# A nanobody against a DUF2513 domain-containing protein

The target, a DUF2513 domain-containing protein from Hyphomicrobiales: MKRDMDLVRDVLLALEDVPAHFGAPVKLTIGQAPLAFADRPNGDVAYHIRIMTQGDLISMGGISEDGITIERYHGFRWLGHEFLDDVRDPKAWSAAKDGAKKVGSGSLGFIWEVAKSLGKYELGKRLGIPLS

The starting nanobody, numbered sequentially along its chain: QVQLQESGGGLVQAGGSLRLSCAASGRTFSLYAMGWFRQAPGKEREFVAAVGLRDGSTYNADSVKGRFTISRDNAKNTVSLQMNSLKPEDTAVYYCAAFRGKIILEKFVDYWGQGTQVTVSS

Modelled complex:
Amino acid sequence: MKRDMDLVRDVLLALEDVPAHFGAPVKLTIGQAPLAFADRPNGDVAYHIRIMTQGDLISMGGISEDGITIERYHGFRWLGHEFLDDVRDPKAWSAAKDGAKKVGSGSLGFIWEVAKSLGKYELGKRLGIPLS
Amino acid sequence: QVQLQESGGGLVQAGGSLRLSCAASGRTFSLYAMGWFRQAPGKEREFVAAVGLRDGSTYNADSVKGRFTISRDNAKNTVSLQMNSLKPEDTAVYYCAAFRGKIILEKFVDYWGQGTQVTVSS
Repeated sequence: MKRDMDLVRDVLLALEDVPAHFGAPVKLTIGQAPLAFADRPNGDVAYHIRIMTQGDLISMGGISEDGITIERYHGFRWLGHEFLDDVRDPKAWSAAKDGAKKVGSGSLGFIWEVAKSLGKYELGKRLGIPLS
Repeated sequence: QVQLQESGGGLVQAGGSLRLSCAASGRTFSLYAMGWFRQAPGKEREFVAAVGLRDGSTYNADSVKGRFTISRDNAKNTVSLQMNSLKPEDTAVYYCAAFRGKIILEKFVDYWGQGTQVTVSS
């Protein structure tokens, strides 16, 4: 199954406000709020949640044998916060994806580096100060 | 930009049916997942149903599952909510909503309608 970076970002956006940590895990069901995504099959969402966990963006105990139940969601890992902070802005995200497409790369590291540069530019512009 | 206008609300007896309609104006209606929320007096607004960018992909709150059916017509830029087996607990102002992106959460609603009252008498 091909990795869909739009879905990765959407999952992080949907989960950002869930008040979970290791001491207070939250039960989630794929296909129900907050993990309901238009035109995306539950199997695709489940696959992406698994690889996002393996990639240290989020933490969970696993997906049950029904393929949709996460009994213990533990919240974002540090890397998940850093990535979302850099790609939350839609303009930064769109530009990062365009840059990756031009070089034929689906690399998370490359997409992320472009988003960081655009995020610094946008922040400096909004605050009216140079950022180094 | 999308403007949304609901219609079809009214007074109905318990066990009855109503069909709500939401007309969208402006460009790019087909780029939005669409849905309905409702707010009863003194309560927080709650999700009712949503439909994806293409007809046939739907999401329903447990409280209305099996009773309400959402659909969309992209050619007419409309979203409809067929409400059957209505209960007094369904009494609320019903709002049409357009979601930013594909995330079905109130936090990501970009455009709201003005609301239409549905009153279910016992």

All structures and effects on binding described here are computed, and none has been tested by experiment.

## CDR3 and the target helix

Problem: What does tyrosine in place of Phe108, in the nanobody's CDR3, do to the starting design?

Solution: It is predicted to stabilize the complex, and this mutant becomes the reference, the design to beat. Phenylalanine packs against target Leu13, whereas tyrosine only grazes Leu13 and Glu16. The benefit may be indirect: binder Lys107, already paired with target Asp17, gains a salt bridge to Glu16.

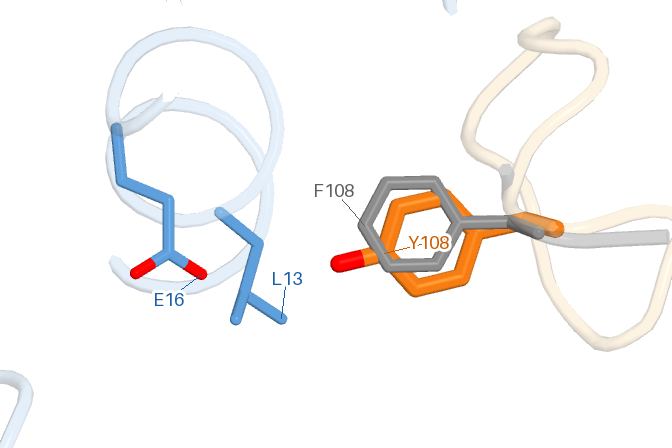
Tyrosine (orange) in place of Phe108 (gray), with target Leu13 and Glu16 (blue). Throughout, dashed lines are the polar contacts of just the one model drawn; the text follows the consensus of the predictions, so the two can differ.

Problem: How about alanine in place of Lys107, together with tyrosine in place of Ala33 in CDR1?

Solution: The predicted loss is large, and no reliable binding arrangement emerges. Alanine cannot make lysine's salt bridges to target Glu16 and Asp17, while tyrosine adds bulk where binder Ala33 just brushes target Ala38. Either swap could be responsible.

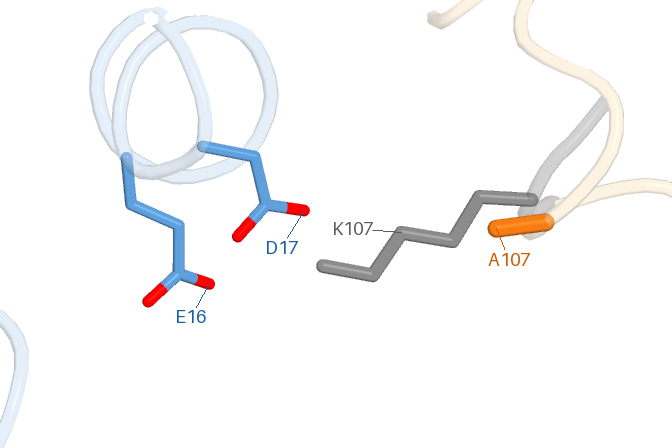
Alanine in place of Lys107, overlaid on the reference pose, with target Glu16 and Asp17.

## CDR2 near target Asp39

Problem: What follows from threonine in place of Gly52 and aspartate in place of Leu53, both in CDR2?

Solution: This mutant comes out far behind in the prediction, with its placement uncertain. In the reference, Gly52 lightly touches target Ala38 and Asp39, and Leu53 rests against Asp39 and hydrogen-bonds to it through the backbone. Threonine may crowd the site, or the new aspartate may repel the target's.

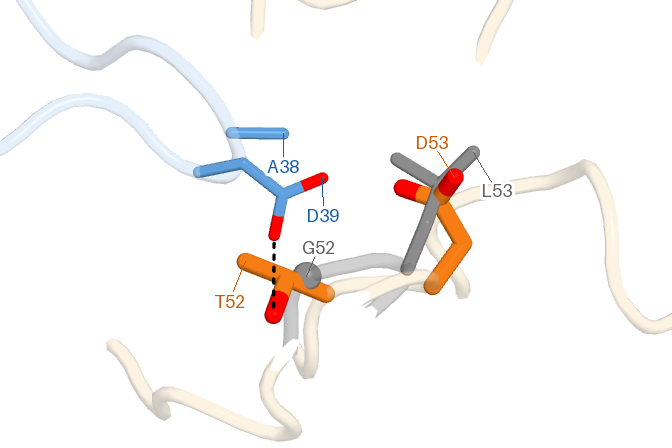
Threonine in place of Gly52 and aspartate in place of Leu53, with target Ala38 and Asp39.

Problem: Is there room in CDR2 for tyrosine in place of Gly52 and tryptophan in place of Tyr59?

Solution: The pair is predicted to destabilize the complex severely, and no dependable pose is found. Tyr59 lies against target Phe37 and Ala38 and hydrogen-bonds to the backbone of Phe37 and Asp39. Tryptophan lacks its hydroxyl, and both swaps add volume beside the same target loop, so crowding is plausible.

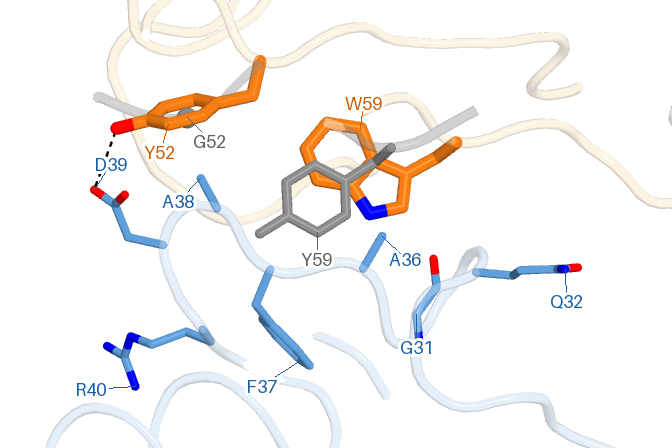
Tyrosine in place of Gly52 and tryptophan in place of Tyr59, with target Gly31, Gln32 and Ala36 through Arg40.

Problem: What about glutamate in place of Asp55 in CDR2, with tryptophan in place of Lys107 in CDR3?

Solution: The result is a much poorer predicted binder that cannot be placed with confidence. Glutamate keeps a negative charge where Asp55 already sits near target Asp39, and tryptophan cannot form salt bridges with target Glu16 and Asp17. Both mutants lacking Lys107 fare badly, suggesting that its charge matters, though each carries a second swap.

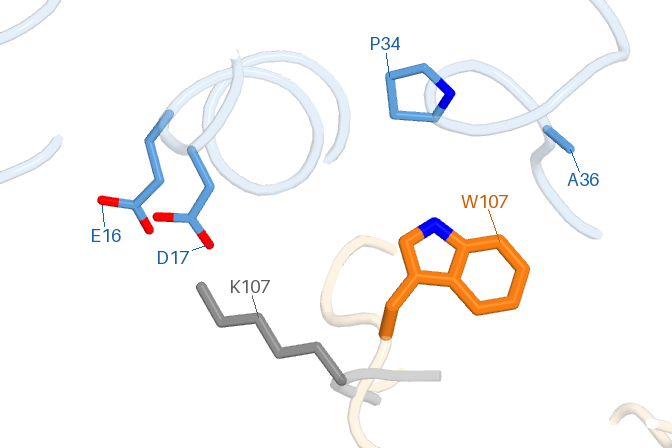
Tryptophan in place of Lys107, overlaid on the reference pose, with target Glu16, Asp17, Pro34 and Ala36.

## Both sides of the target loop

Problem: Lys102 in CDR3 sits near the like charge of target Arg40. What happens with glycine in place of Lys102?

Solution: The mutant comes out behind in the prediction. The backbone hydrogen bond to target Ala38 survives, the charge conflict disappears, and binder Tyr59 picks up target Ala36. But lysine's packing on Ala38 is gone, and glycine may loosen CDR3. These costs apparently outweigh the relief.

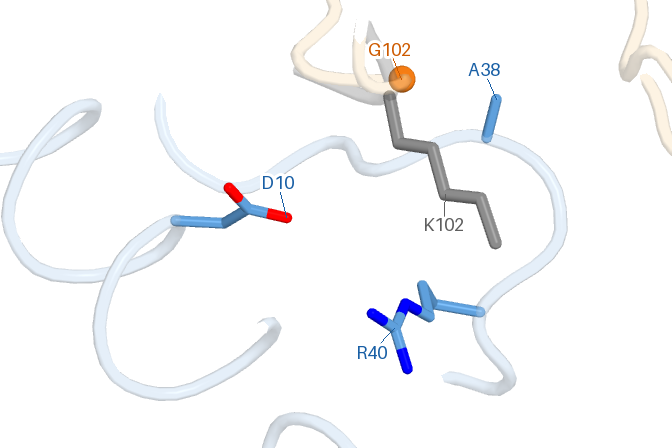
Glycine in place of Lys102, with target Asp10, Ala38 and Arg40.

Problem: How does leucine in place of Tyr59 fare in CDR2?

Solution: It brings a predicted gain and gives us a new reference. Leucine gives up tyrosine's hydrogen bonds and packs on target Ala36 and Phe37 rather than Phe37 and Ala38. Around target Asp39, binder Leu53 loses its packing and Arg54 its backbone hydrogen bond, but Asp55 no longer sits near that like charge. A better nonpolar fit, reduced repulsion or both could explain the result.

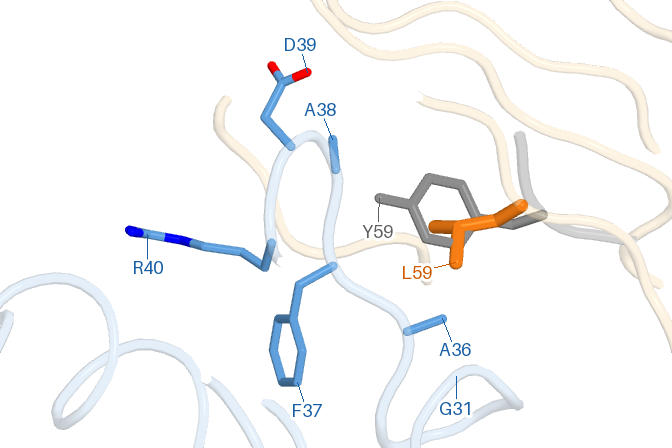
Leucine in place of Tyr59, with target Gly31 and Ala36 through Arg40.

Problem: What if arginine in place of Leu53 accompanies glycine in place of Lys102?

Solution: Together they are predicted to destabilize the complex greatly. Arginine keeps the backbone hydrogen bond to target Asp39 and adds a salt bridge, while glycine again keeps its backbone bond to target Ala38 but loses the packing. The new salt bridge does not rescue the mutant, and the contacts leave the size of the loss unexplained.

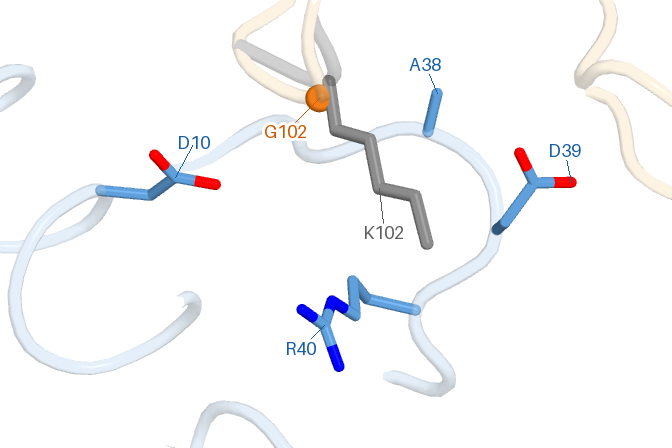
Glycine in place of Lys102, with target Asp10, Ala38, Asp39 and Arg40.

Problem: What comes of threonine in place of Asp55 in CDR2 and leucine in place of Ile104 in CDR3?

Solution: This is a better predicted binder, so both swaps enter the reference. Position 55 has no lasting target contact before or after. Leucine, like isoleucine, shares a backbone hydrogen bond with target Ala36 and packs on Ala36, Phe37 and Ala38. Unchanged contacts cannot assign the credit; a subtly better shape or one less negative charge might help.

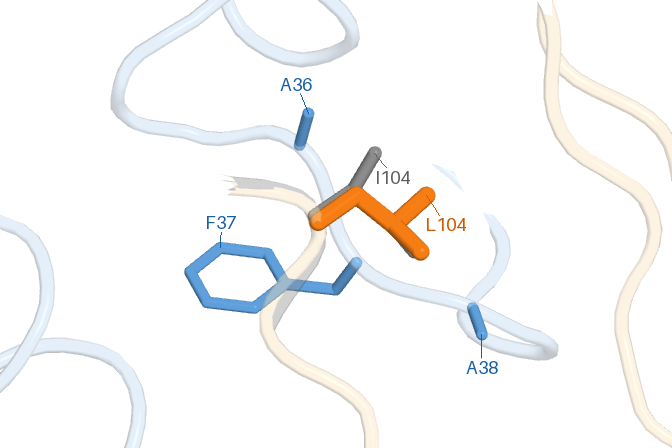
Leucine in place of Ile104, with target Ala36, Phe37 and Ala38.

## The nonpolar face of CDR3

Problem: And the same exchange next door, leucine in place of Ile103?

Solution: Here there is a predicted loss. Isoleucine packs on target Asp10, Leu13 and Phe37. Leucine trades Asp10 for Ala14, and binder Leu105 loses its contact with target Ala33. Branching close to the backbone seems to suit this spot between helix and loop.

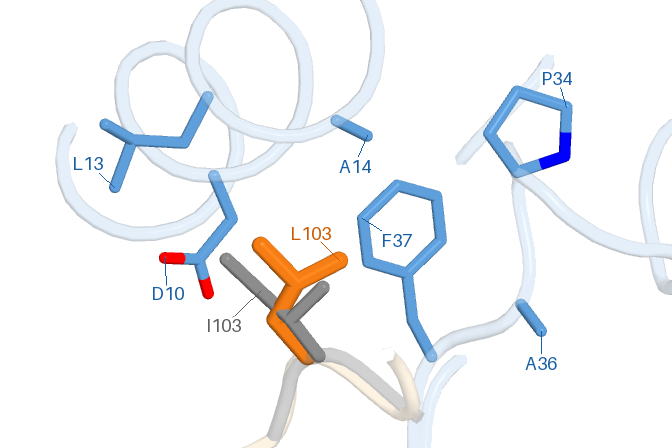
Leucine in place of Ile103, with target Asp10, Leu13, Ala14, Pro34, Ala36 and Phe37.

Problem: Tyr108 only skims target Leu13. What does leucine in place of Tyr108 do?

Solution: The mutant falls far behind in the prediction. Leucine holds no consistent target contact, the nanobody shifts position, and binder Leu105 comes away from target Ala33. The aromatic ring may support the shape of CDR3 more than its light contact suggests.

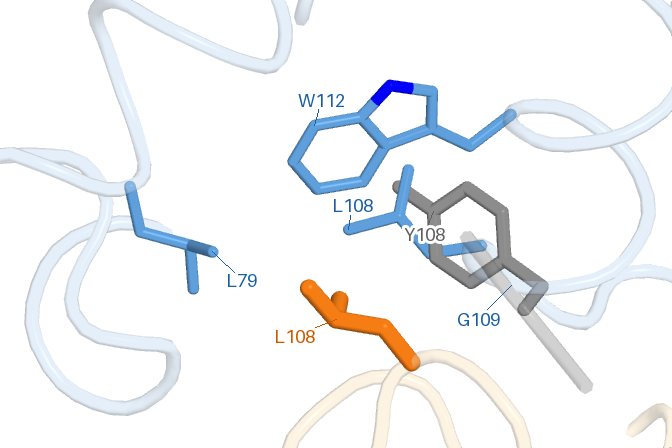
Leucine in place of Tyr108, with the reference binder overlaid on the new pose, and target Leu79, Leu108, Gly109 and Trp112.

Problem: What is the effect of arginine in place of Leu104?

Solution: A large predicted loss follows, with no trustworthy pose. Leucine bonds to the backbone of target Ala36 and covers Ala36, Phe37 and Ala38. That nonpolar patch accepts isoleucine or leucine but probably offers little to a long, charged side chain.

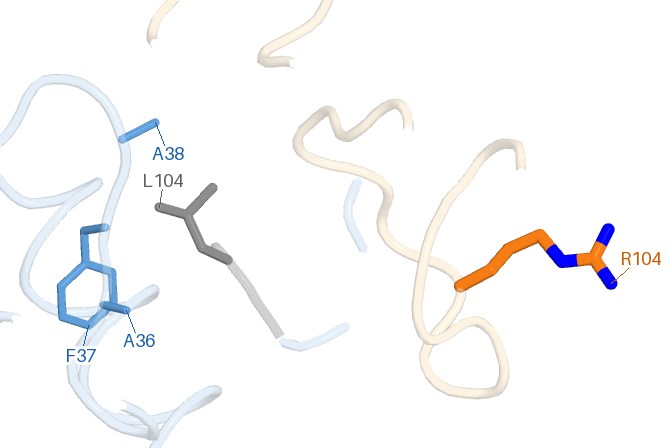
Arginine in place of Leu104, overlaid on the reference pose, with target Ala36, Phe37 and Ala38.

## CDR1 and neighboring CDR2

Problem: How does the complex respond to leucine in place of Ala33 in CDR1?

Solution: The mutant is a far poorer predicted binder. Leucine turns a glancing contact with target Ala38 into packing, binder Thr55 settles against target Asp39, and binder Tyr108 packs on target Leu13 and hydrogen-bonds to its backbone. Yet binder Leu53 and Asn60 lose backbone hydrogen bonds to target Asp39 and Gln32, respectively, and binder Leu59 leaves target Gly31. The added bulk may pry CDR2 away, which would also fit the earlier tyrosine at position 33.

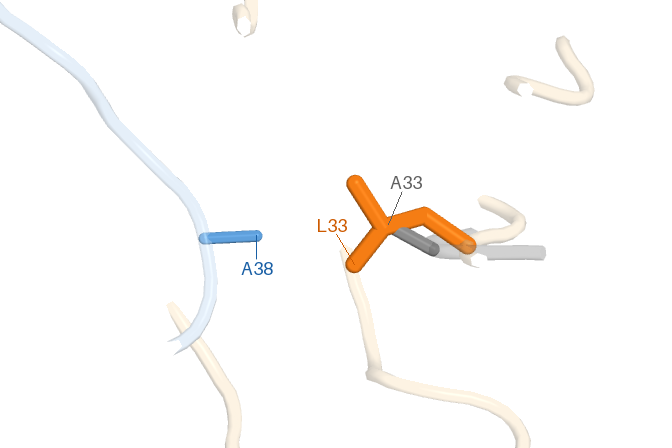
Leucine in place of Ala33, with target Ala38.

Problem: In this background, what about tyrosine in place of Leu59, restoring the original residue?

Solution: It is predicted to destabilize the complex. Tyrosine regains its hydrogen bonds to the backbone of target Phe37 and Asp39, and packs on Phe37 and Ala38 instead of leucine's Gly31 and Ala36. Meanwhile, binder framework residues Asn60 and Asp62 lose a backbone hydrogen bond and a packing contact with target Gln32. Leucine may let this edge of the nanobody sit closer.

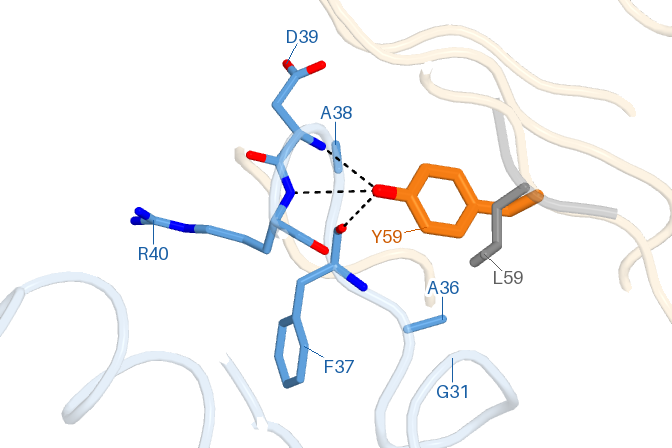
Tyrosine in place of Leu59, with target Gly31 and Ala36 through Arg40.

Problem: What does glutamate in place of Tyr32, in CDR1, change?

Solution: The mutant comes out ahead in the prediction and becomes the reference. Tyrosine has no persistent target contact, and glutamate only brushes target Ala38 and Asp39. However, binder Arg54 and Thr55 gain backbone hydrogen bonds to Asp39, Thr55 packs against it, and binder Lys102 is no longer close to target Arg40. The swap probably acts by letting neighboring loops settle.

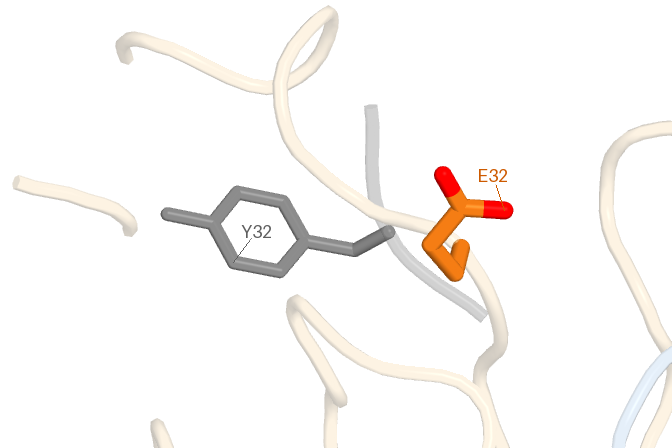
Glutamate in place of Tyr32, with no target residue near enough to be drawn.

## What this target wants

The best design carries Glu32, Thr55, Leu59, Leu104 and Tyr108. It is a far better predicted binder than the start, with a confidently modeled interface.

Its sequence: QVQLQESGGGLVQAGGSLRLSCAASGRTFSLEAMGWFRQAPGKEREFVAAVGLRTGSTLNADSVKGRFTISRDNAKNTVSLQMNSLKPEDTAVYYCAAFRGKILLEKYVDYWGQGTQVTVSS

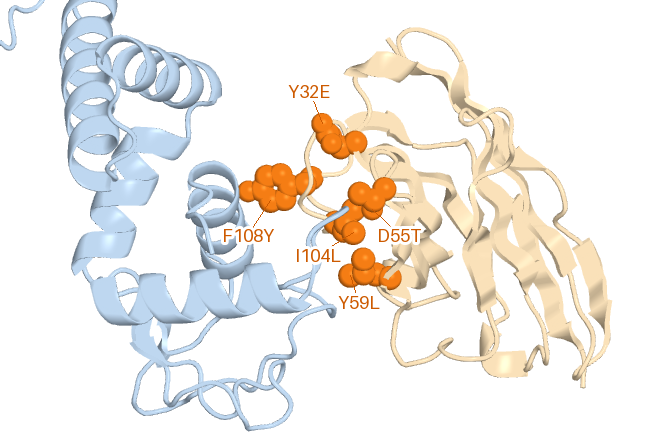
The whole final complex, with the target pale blue, the binder pale orange and side chains that differ from the start as orange spheres.

The predictions favor a CDR3 that bonds backbone to backbone with the target loop, binder Lys102 to target Ala38 and binder Leu104 to target Ala36. Branched nonpolar side chains supply the packing: binder Ile103 on target Asp10, Leu13 and Phe37, Leu104 on Ala36 through Ala38, and Leu105 on Ala14, Ala33 and Pro34. Binder position 108 favors an aromatic ring, preferably tyrosine, and a positive charge at 107 appears to suit target Asp17.

In CDR2, the favored arrangement surrounds target Asp39 with hydrogen bonds from the backbone of Arg54 and from small polar Thr55 and Ser57. Binder Leu59 covers target Gly31 and Ala36, while framework Asn60 and Asp62 hold target Gln32. In CDR1, glutamate is preferred to tyrosine at 32, and position 33 is best kept small.

The predictions argue against glycine at binder position 102, leucine at 33, 103 or 108, arginine at 104, and large aromatics at 59. Replacing Gly52, Leu53 or Lys107 also looks risky, although that evidence comes only from paired swaps.